Antibody Fv design against the quinol monooxygenase YgiN

Our target is YgiN from Solirubrobacter: MAYDPPVPESVLAITRIHGLAGRRDELRALMQATERAVAQEAGCRTYRFAAMLDDPDEYVHVQEWADEAAWVAHQRSTAFRDYQQALFDLLARPSDMEVHRGATRSRPEPSGLPDPRALD

Our starting antibody Fv is: VH: QVQLKESGPGLVQPSQTLSLTCTVSGFSLTNLGINWVRQATGRGLEWMGGVWSEEYTEYNSALKSRLTITRDTSKSQVFLKMHSLQSEDTATYYCARFGFSDEKSKKTGTAWGQGTTVTVSS VL: DIQMTQSPASLSASLGETVTIECRASEDVYLMLAWYQQKPGKSPQLLIYNAEFLQTGVPSRFSGSGSGTQYSLKINSLQSEDVASYFCQHFFSAPHTFGGGTKLELK

This is the structural model for those sequences.
């Protein structure tokens, strides 16, 4: 290699989740606990659940990982196993996930400080 | 205890419609999905489709044009109807609930019926 | 559709041996993979879920591993009751296809 090593490709996964209406509080508590636990995992950049505006039992789960290795490690973690096992009985139907690799990521200026590079 | 049991005709003629019933006990159908899987003699397993909460359904694309899965939660029953049968539809038909056991809550995860054999022959 | 390829299709082994059964997916299934045991005349029984986790009540001599498109089921110290057919199944997308199966026989 005649240049610096390539930056590992990030992984972005977006999942649609349909929860049972009668178990909404339980599902949301599980999701919140899972967010807190997963945020501590190495390479976790984003791990958030959001409810849809027109259906309080439909969610989008957005997760972003620094690289494939971090993504695979998360899939094997205790936090994820506990989440999946609890989630299965709270779903109205199978979830639908899509995975994006190699996406370009730009982040505007840090909070509170202008970044001259963000003006390009 | 969680149980699933398939019932229906054992012998059907080509071009006719297959109707099978899966009767469940030990859990509520309202919240959990039921899948149909078939297995020709000496062959692998084929996922056919399933029905979930609010009558949400998914089907194997190869079968979708002639397959309908419905349920009646008040009777604890799930139904399979498949039109235009041919000899290659000869198989054992299973209904199943897919899931994972949780030792902490003592939930029963995955459960299969014992299967019902359907022969398509003139 | 995601195709699941199992190998070998059949295998013979002696009591106490370690055997390994392979499952290859045509696309990444993200550890959303289960292993089943099916004895003759019986319905399948879940052994392993999420590629590597043992179903409650399954002996610890069974283990699963893999990621991406390649997964394995291992049976340590083969017992006579392990004579069966074994299937993998993915749960990433519909159709939730099964592997073609592996018939395990005792030598």
């Amino acid at each position: 290699m005649a240049y610096d090593p390539p930056v590992p490709e990030s992984v972005l996964a977006i999942t649609r989740i349909h929860g049972l209406a009668g178990r909404r509080d339980e599902l949301r508590a599980l999701m919140q606990a899972t967010e807190r636990a997963v945020a501590q995992e190495a390479g976790c950049r984003t791990y958030r659940f959001a409810a849809m505006l027109d259906d309080p039992d439909e969610y989008v789960h957005v997760q972003e990982w620094a690289d494939e290795a971090a993504w695979v490690a998360h899939q094997r973690s205790t936090a994820f196993r506990d989440y999946q096992q609890a989630l299965f009985d709270l779903l109205a139907r199978p979830s639908d996930m899509e995975v994006h690799r190699g996406a370009t990521r730009s982040r505007p200026e840090p909070s509170g400080l202008p970044d001259p590079r963000a003006l390009d | 205890q969680v149980q699933l049991k398939e019932s229906g005709p054992g012998l059907v003629q080509p071009s006719q419609t297959l109707s099978l019933t899966c009767t469940v006990s030990g859990f509520s159908l309202t919240n959990l999905g039921i899948n149909w899987v078939r297995q020709a003699t000496g062959r692998g397993l084929e996922w056919m489709g399933g029905v979930w909460s609010e009558e949400y359904t998914e089907y194997n694309s190869a079968l979708k044009s002639r397959l309908t899965i419905t349920r009646d939660t008040s009777k604890s029953q799930v139904f399979l109807k498949m039109h235009s049968l041919q000899s290659e539809d000869t198989a054992t038909y299973y209904c199943a609930r897919f899931g994972f056991s949780d030792e902490k809550s003592k939930k029963t995860g995955t459960a299969w019926g014992q299967g019902t054999t359907v022969t398509v022959s003139s | 559709d995601i195709q699941m390829t199992q190998s070998p299709a059949s295998l013979s082994a002696s009591l106490g041996e370690t055997v390994t059964i392979e499952c290859r997916a045509s696309e990444d299934v993200y550890l959303m993979l289960a292993w089943y045991q099916q004895k003759p005349g019986k319905s399948p029984q879940l052994l392993i879920y999420n590629a590597e986790f043992l179903q409650t009540g399954v002996p610890s001599r069974f283990s699963g591993s893999g990621s991406g498109t390649q997964y394995s089921l291992k049976i340590n110290s083969l017992q006579s009751e392990d004579v069966a057919s074994y299937f993998c199944q993915h749960f990433f997308s519909a159709p939730h296809t099964f592997g073609g199966g592996t018939k395990l026989e005792l030598k």

The site spans a helical stretch of the target from Glu68 to Phe88, the loop through Ala92, Arg93 and Pro94, and a strand bearing Met97, Val99 and Arg101. Binder residues carry VH or VL, the rest belong to the target, and numbering is sequential along each chain. Every structure and outcome here is a model's prediction, and none has been measured. Each mutant is built on and compared with the reference, the best design so far.

1. We begin with VH S53D/G99N and VL Y30E/L31T. VH Ser53 hydrogen-bonds to Ala92 through its backbone, and VH Gly99 grazes Phe88. VL Tyr30 lies against Trp71, Met97 and Val99 and bonds to Arg101, while VL Leu31 touches Gln75. When these changes are modeled, the complex is strongly destabilized. VH Asp53 forms a salt bridge with Arg93, but VL Glu30 loses Met97, Val99 and Arg101, and VL Thr31 leaves Gln75. A carboxylate is probably poor cover for that hydrophobic patch.

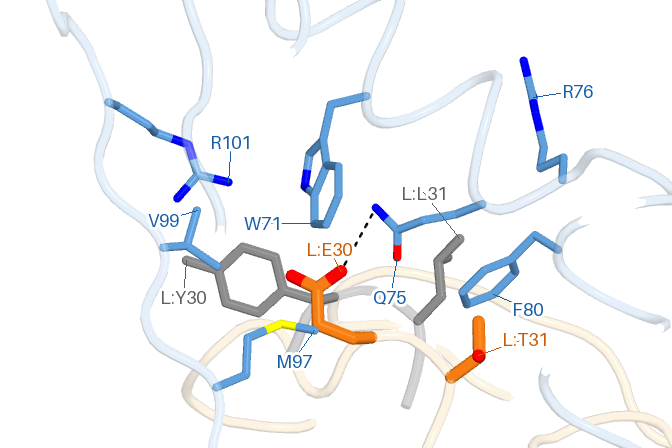
VL Y30E/L31T near Trp71, Gln75, Met97 and Val99, with old side chains gray, new ones orange and target residues blue. The close-ups each come from a single predicted structure, whose polar contacts are dashed; the description keeps to bonds found in a majority of the models.

2. Next comes VH F98E with VL Y30F/M32E/F53W. Besides VL Tyr30, this replaces VL Phe53, which rests on Arg81, and two residues with little or no contact. With these changes included, the binder is predicted to underperform the reference. The pose shifts, and VL Trp53 keeps Arg81, but VL Phe30 loses Met97 and Arg101. The missing hydroxyl may matter, as may two new charges with no target partner.

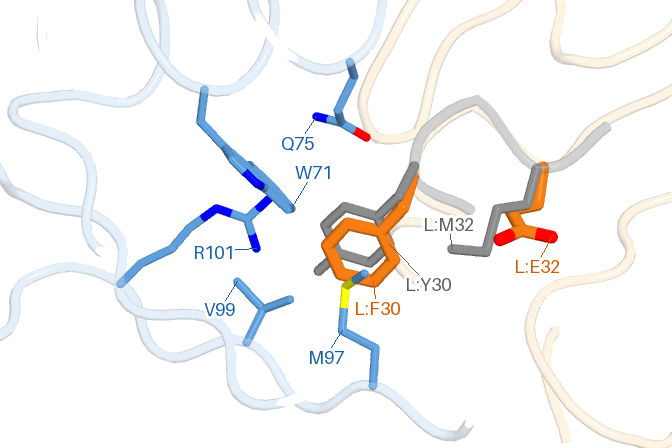
VL Y30F/M32E with Trp71, Met97, Val99 and Arg101.

3. Now take VH W52F and VL Y30Q/E52W/F92I. VH Trp52 covers Arg93 and Pro94, VL Tyr30 covers its hydrophobic patch, VL Glu52 pairs with Arg76, and VL Phe92 touches Met97. The model suggests this mutant may well bind far less tightly than the reference. VH Phe52 keeps its partners, while VL Trp52 touches Arg76 without a salt bridge. VL Gln30 keeps the Arg101 bond but loses Trp71 and Met97, and VL Ile92 hardly reaches Met97. Lost aromatic cover is a likely cost.

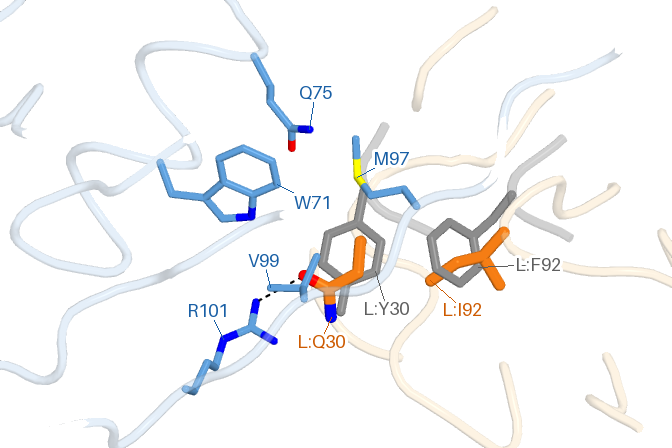
VL Y30Q/F92I with Trp71, Met97, Val99 and Arg101.

4. Here we make VH N31M/E54D/S101N and VL Y49N. VH Asn31 touches Leu20 and VH Glu54 pairs with Arg93, while the other two are marginal. Once modeled, the complex is essentially unaffected. VH Met31 still meets Leu20, and VH Asp54 keeps the salt bridge and adds Ala92. The main interactions survive, which probably explains the tie.

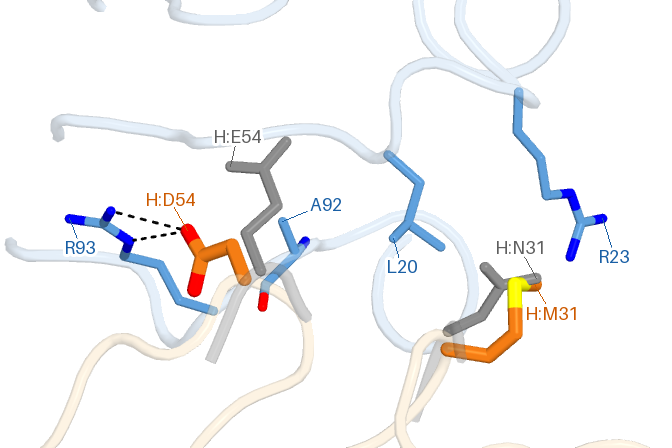
VH E54D/N31M with Leu20, Arg23, Ala92 and Arg93.

5. This mutant carries only VH W52Y, replacing the indole over Arg93 and Pro94. As long as it is included, the binder is expected to fall short of the reference. VH Tyr52 holds Pro94 but loses Arg93. Tryptophan's broad face probably covers this loop better than a phenol can.

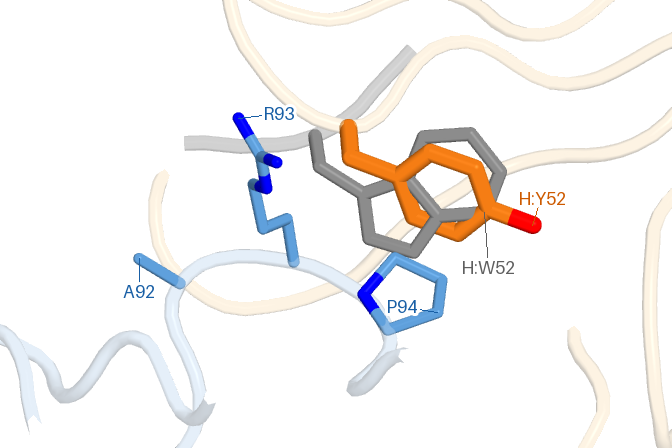
VH W52Y with Ala92, Arg93 and Pro94.

6. We turn to VH L32Y/G99Y/F100M and VL L31I. VH Leu32 has no lasting contact, VH Gly99 skims Phe88, VH Phe100 rests on it, and VL Leu31 meets Gln75. This mutant may well bind less tightly than the reference, the model says. VH Tyr32 bonds to Asp89, VH Tyr99 and Met100 both contact Phe88, and VL Ile31 keeps Gln75. Yet VH Asn31 leaves Leu20 and VL Tyr30 leaves Met97, so the added bulk may unsettle contacts elsewhere.

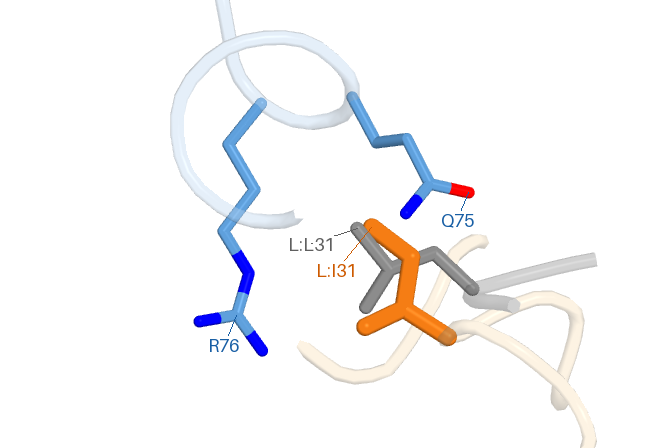
VL L31I with Gln75 and Arg76.

7. Consider VH Y56I and VL D28K/Y30F/Y49D. VH Tyr56 lies on Arg93, VL Asp28 pairs with Arg101 close to Glu68, VL Tyr30 bonds to Arg101, and VL Tyr49 brushes Gln85. In the model, the complex is greatly destabilized. VL Lys28 now pairs with Glu68 but faces the like charge of Arg101, and VL Asp49 pairs with Arg81. The pose shifts, and both VL Phe30 and VL Phe92 miss Met97. The new salt bridges apparently cannot repay that disruption.

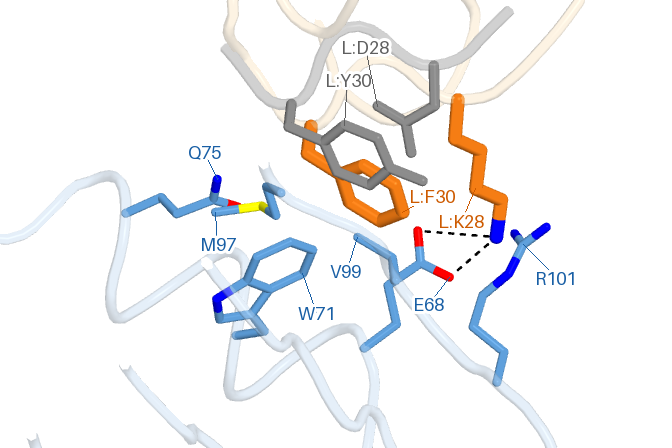
VL Y30F/D28K with Glu68, Trp71, Met97 and Arg101.

8. The changes here are VH Y56F and VL D28F/L31P/F53L, whose original residues meet Arg93, Arg101, Gln75 and Arg81, respectively. With them, the binder is predicted to trail the reference. Each new residue keeps that partner, but VL Phe28 cannot form a salt bridge, and VH Asn31 loses Leu20. Giving up the charge pair is one plausible cause.

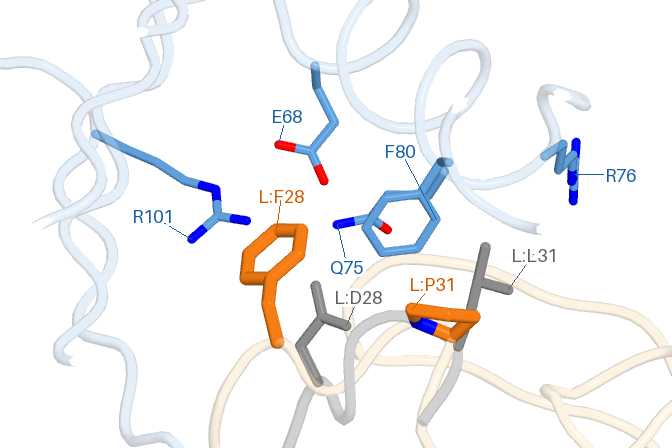
VL D28F/L31P with Glu68, Gln75 and Arg101.

9. Now we try VH G33T/G99L/D102S/T110S. VH Gly99 and Asp102 lightly touch Phe88 and Gln85, respectively, and the others make no regular contact. By prediction, this mutant may well bind as tightly as the reference. VH Leu99 settles against Phe88, while the other new residues stay clear of the target. Gains and losses around Leu20 and Ala92 may simply cancel.

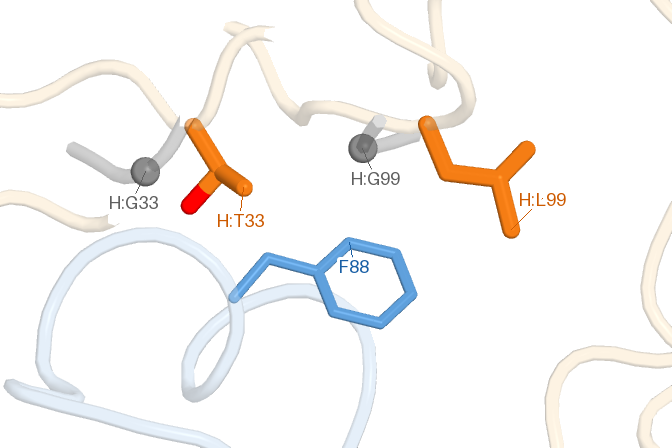
VH G99L/G33T with Phe88.

10. We then isolate VH D102S, where the aspartate just brushes Gln85. When it is modeled, the stability of the complex is about the same. The serine touches Gln85 just as lightly, so the charge seems to contribute little.

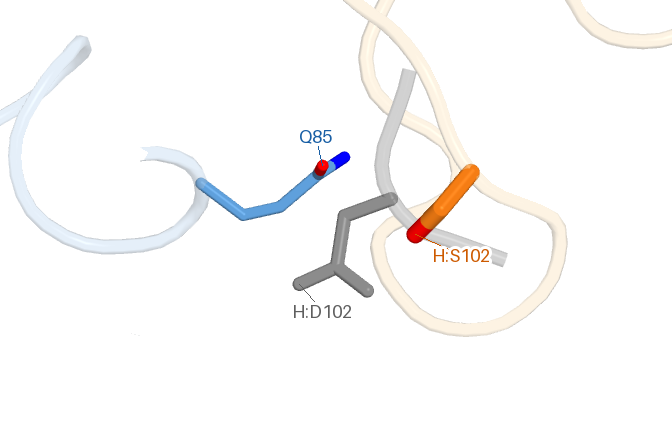
VH D102S with Gln85.

11. This mutant combines VH N31R/D102S/E103P with VL E52H. VH Asn31 touches Leu20, VH Asp102 grazes Gln85, VH Glu103 has no stable partner, and VL Glu52 pairs with Arg76. With these changes, the binder is predicted to outbind the reference, and we carry all four forward. VH Ser102 now hydrogen-bonds to Gln85, VL His52 bonds to the backbone of Arg76, and VH Trp52 and Ser53 reach Leu91. VH Arg31 sits near Arg23, a like charge that hardly explains a gain. VH Pro103 may shape CDR-H3 favorably, but we cannot credit any single change, and D102S alone was neutral.

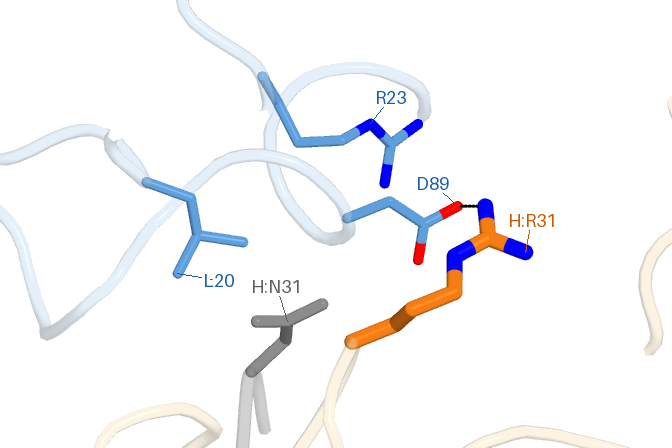
VH N31R with Leu20, Arg23 and Asp89.

12. On this new reference we make VH E58V/K104N and VL Y30I/N50T. VH Glu58 touches Pro94, VH Lys104 skims Asp82, VL Tyr30 spans Trp71, Gln75, Met97 and Val99, and VL Asn50 bonds to Gln84. The prediction is that this mutant may well bind much less tightly. Both new VH residues lose contact, VL Thr50 loses the hydrogen bond, and VL Ile30 keeps only Trp71 and Gln75. Hydrophobicity without a ring's reach seems insufficient, though these losses share the blame.

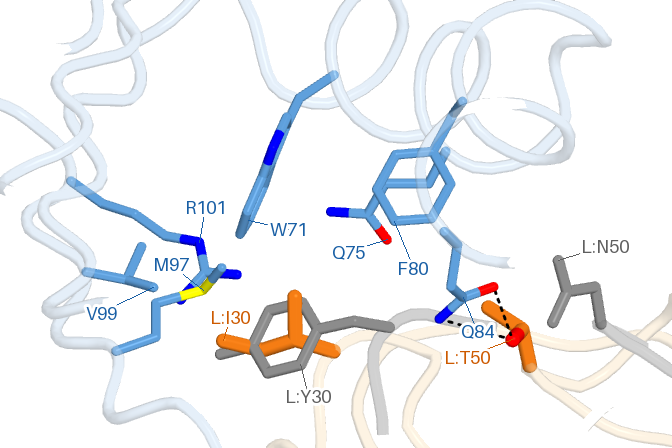
VL Y30I/N50T with Trp71, Gln84, Met97 and Val99.

13. Next is VH E54G alone, removing a side chain that touches Leu20 and Ala92 and pairs with Arg93. When it is modeled, the complex is stabilized, and this mutant becomes the reference. VH Gly54 bonds to Ala92 backbone to backbone, VH Trp52 gains Ala92, and VH Ser53 gains Leu20. VH Arg31 reaches Asp89, while VH Arg97 and Lys107 lose their salt bridges to it. Glycine probably lets CDR-H2 fit more closely than either acidic side chain does.

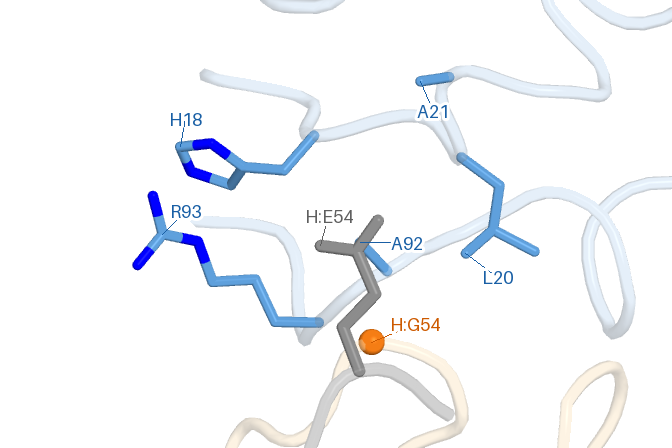
VH E54G with Leu20, Ala92 and Arg93.

14. We now make VH P103R, where the proline lightly touches Arg81. With it, the binder is expected to underperform the reference. VH Arg103 finds no lasting partner, VH Phe100 loses Arg81 and Gln85, and VH Ser53 loses Leu20. The proline may have held the loop in place, and a positive charge may be unwelcome near Arg81.

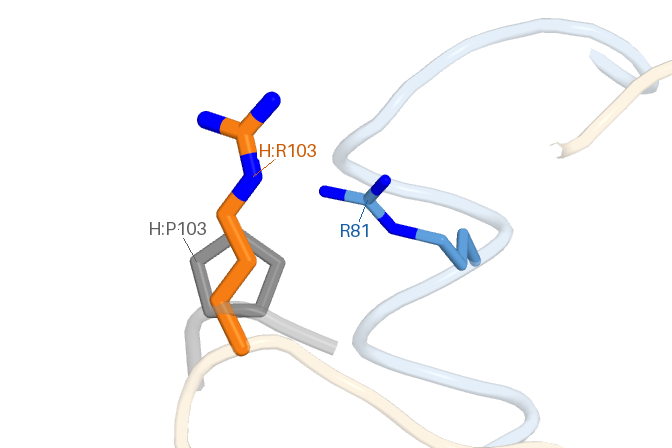
VH P103R with Arg81.

The best design overall is mutant 13, carrying VH N31R/E54G/D102S/E103P and VL E52H. It is predicted to bind far better than the start, with a confidently modeled interface.

Its sequence is: VH: QVQLKESGPGLVQPSQTLSLTCTVSGFSLTRLGINWVRQATGRGLEWMGGVWSGEYTEYNSALKSRLTITRDTSKSQVFLKMHSLQSEDTATYYCARFGFSSPKSKKTGTAWGQGTTVTVSS VL: DIQMTQSPASLSASLGETVTIECRASEDVYLMLAWYQQKPGKSPQLLIYNAHFLQTGVPSRFSGSGSGTQYSLKINSLQSEDVASYFCQHFFSAPHTFGGGTKLELK

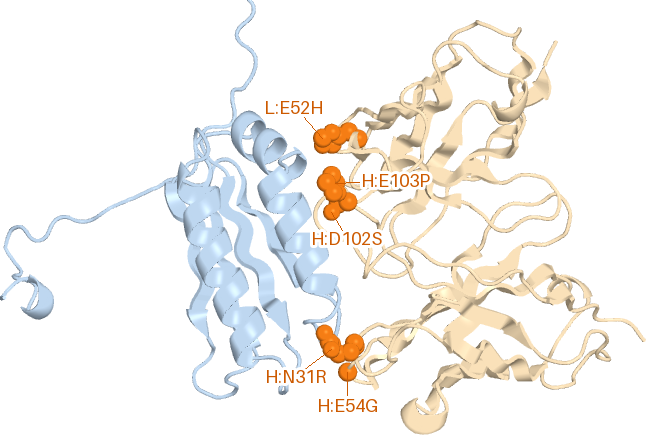
The whole final complex, with the target pale blue, the binder pale orange and side chains that differ from the start as orange spheres.

So what does this target want? The predictions favor broad aromatic cover from VL Tyr30 over Trp71, Met97 and Val99, supported by VL Phe92. Every mutant replacing that tyrosine fares worse, though always with other changes present. At the Ala92 to Pro94 loop, single changes favor tryptophan over tyrosine at VH 52 and glycine over glutamate at VH 54.

Along the helix, the favored design sets VH Phe100 against Phe88 and VL Phe53 against Arg81. Neutral polar side chains supply hydrogen bonds: VH Ser102 to Gln85, VL Asn50 to Gln84 and VL His52 to Arg76. For charge pairs, it has VL Asp28 with Arg101 and VH Arg31 with Asp89.

The predictions argue against arginine in place of VH Pro103 and, less directly, against thinning the cover over Met97 or removing the acid at VL 28. They also give little reason to chase salt bridges at the expense of close fit.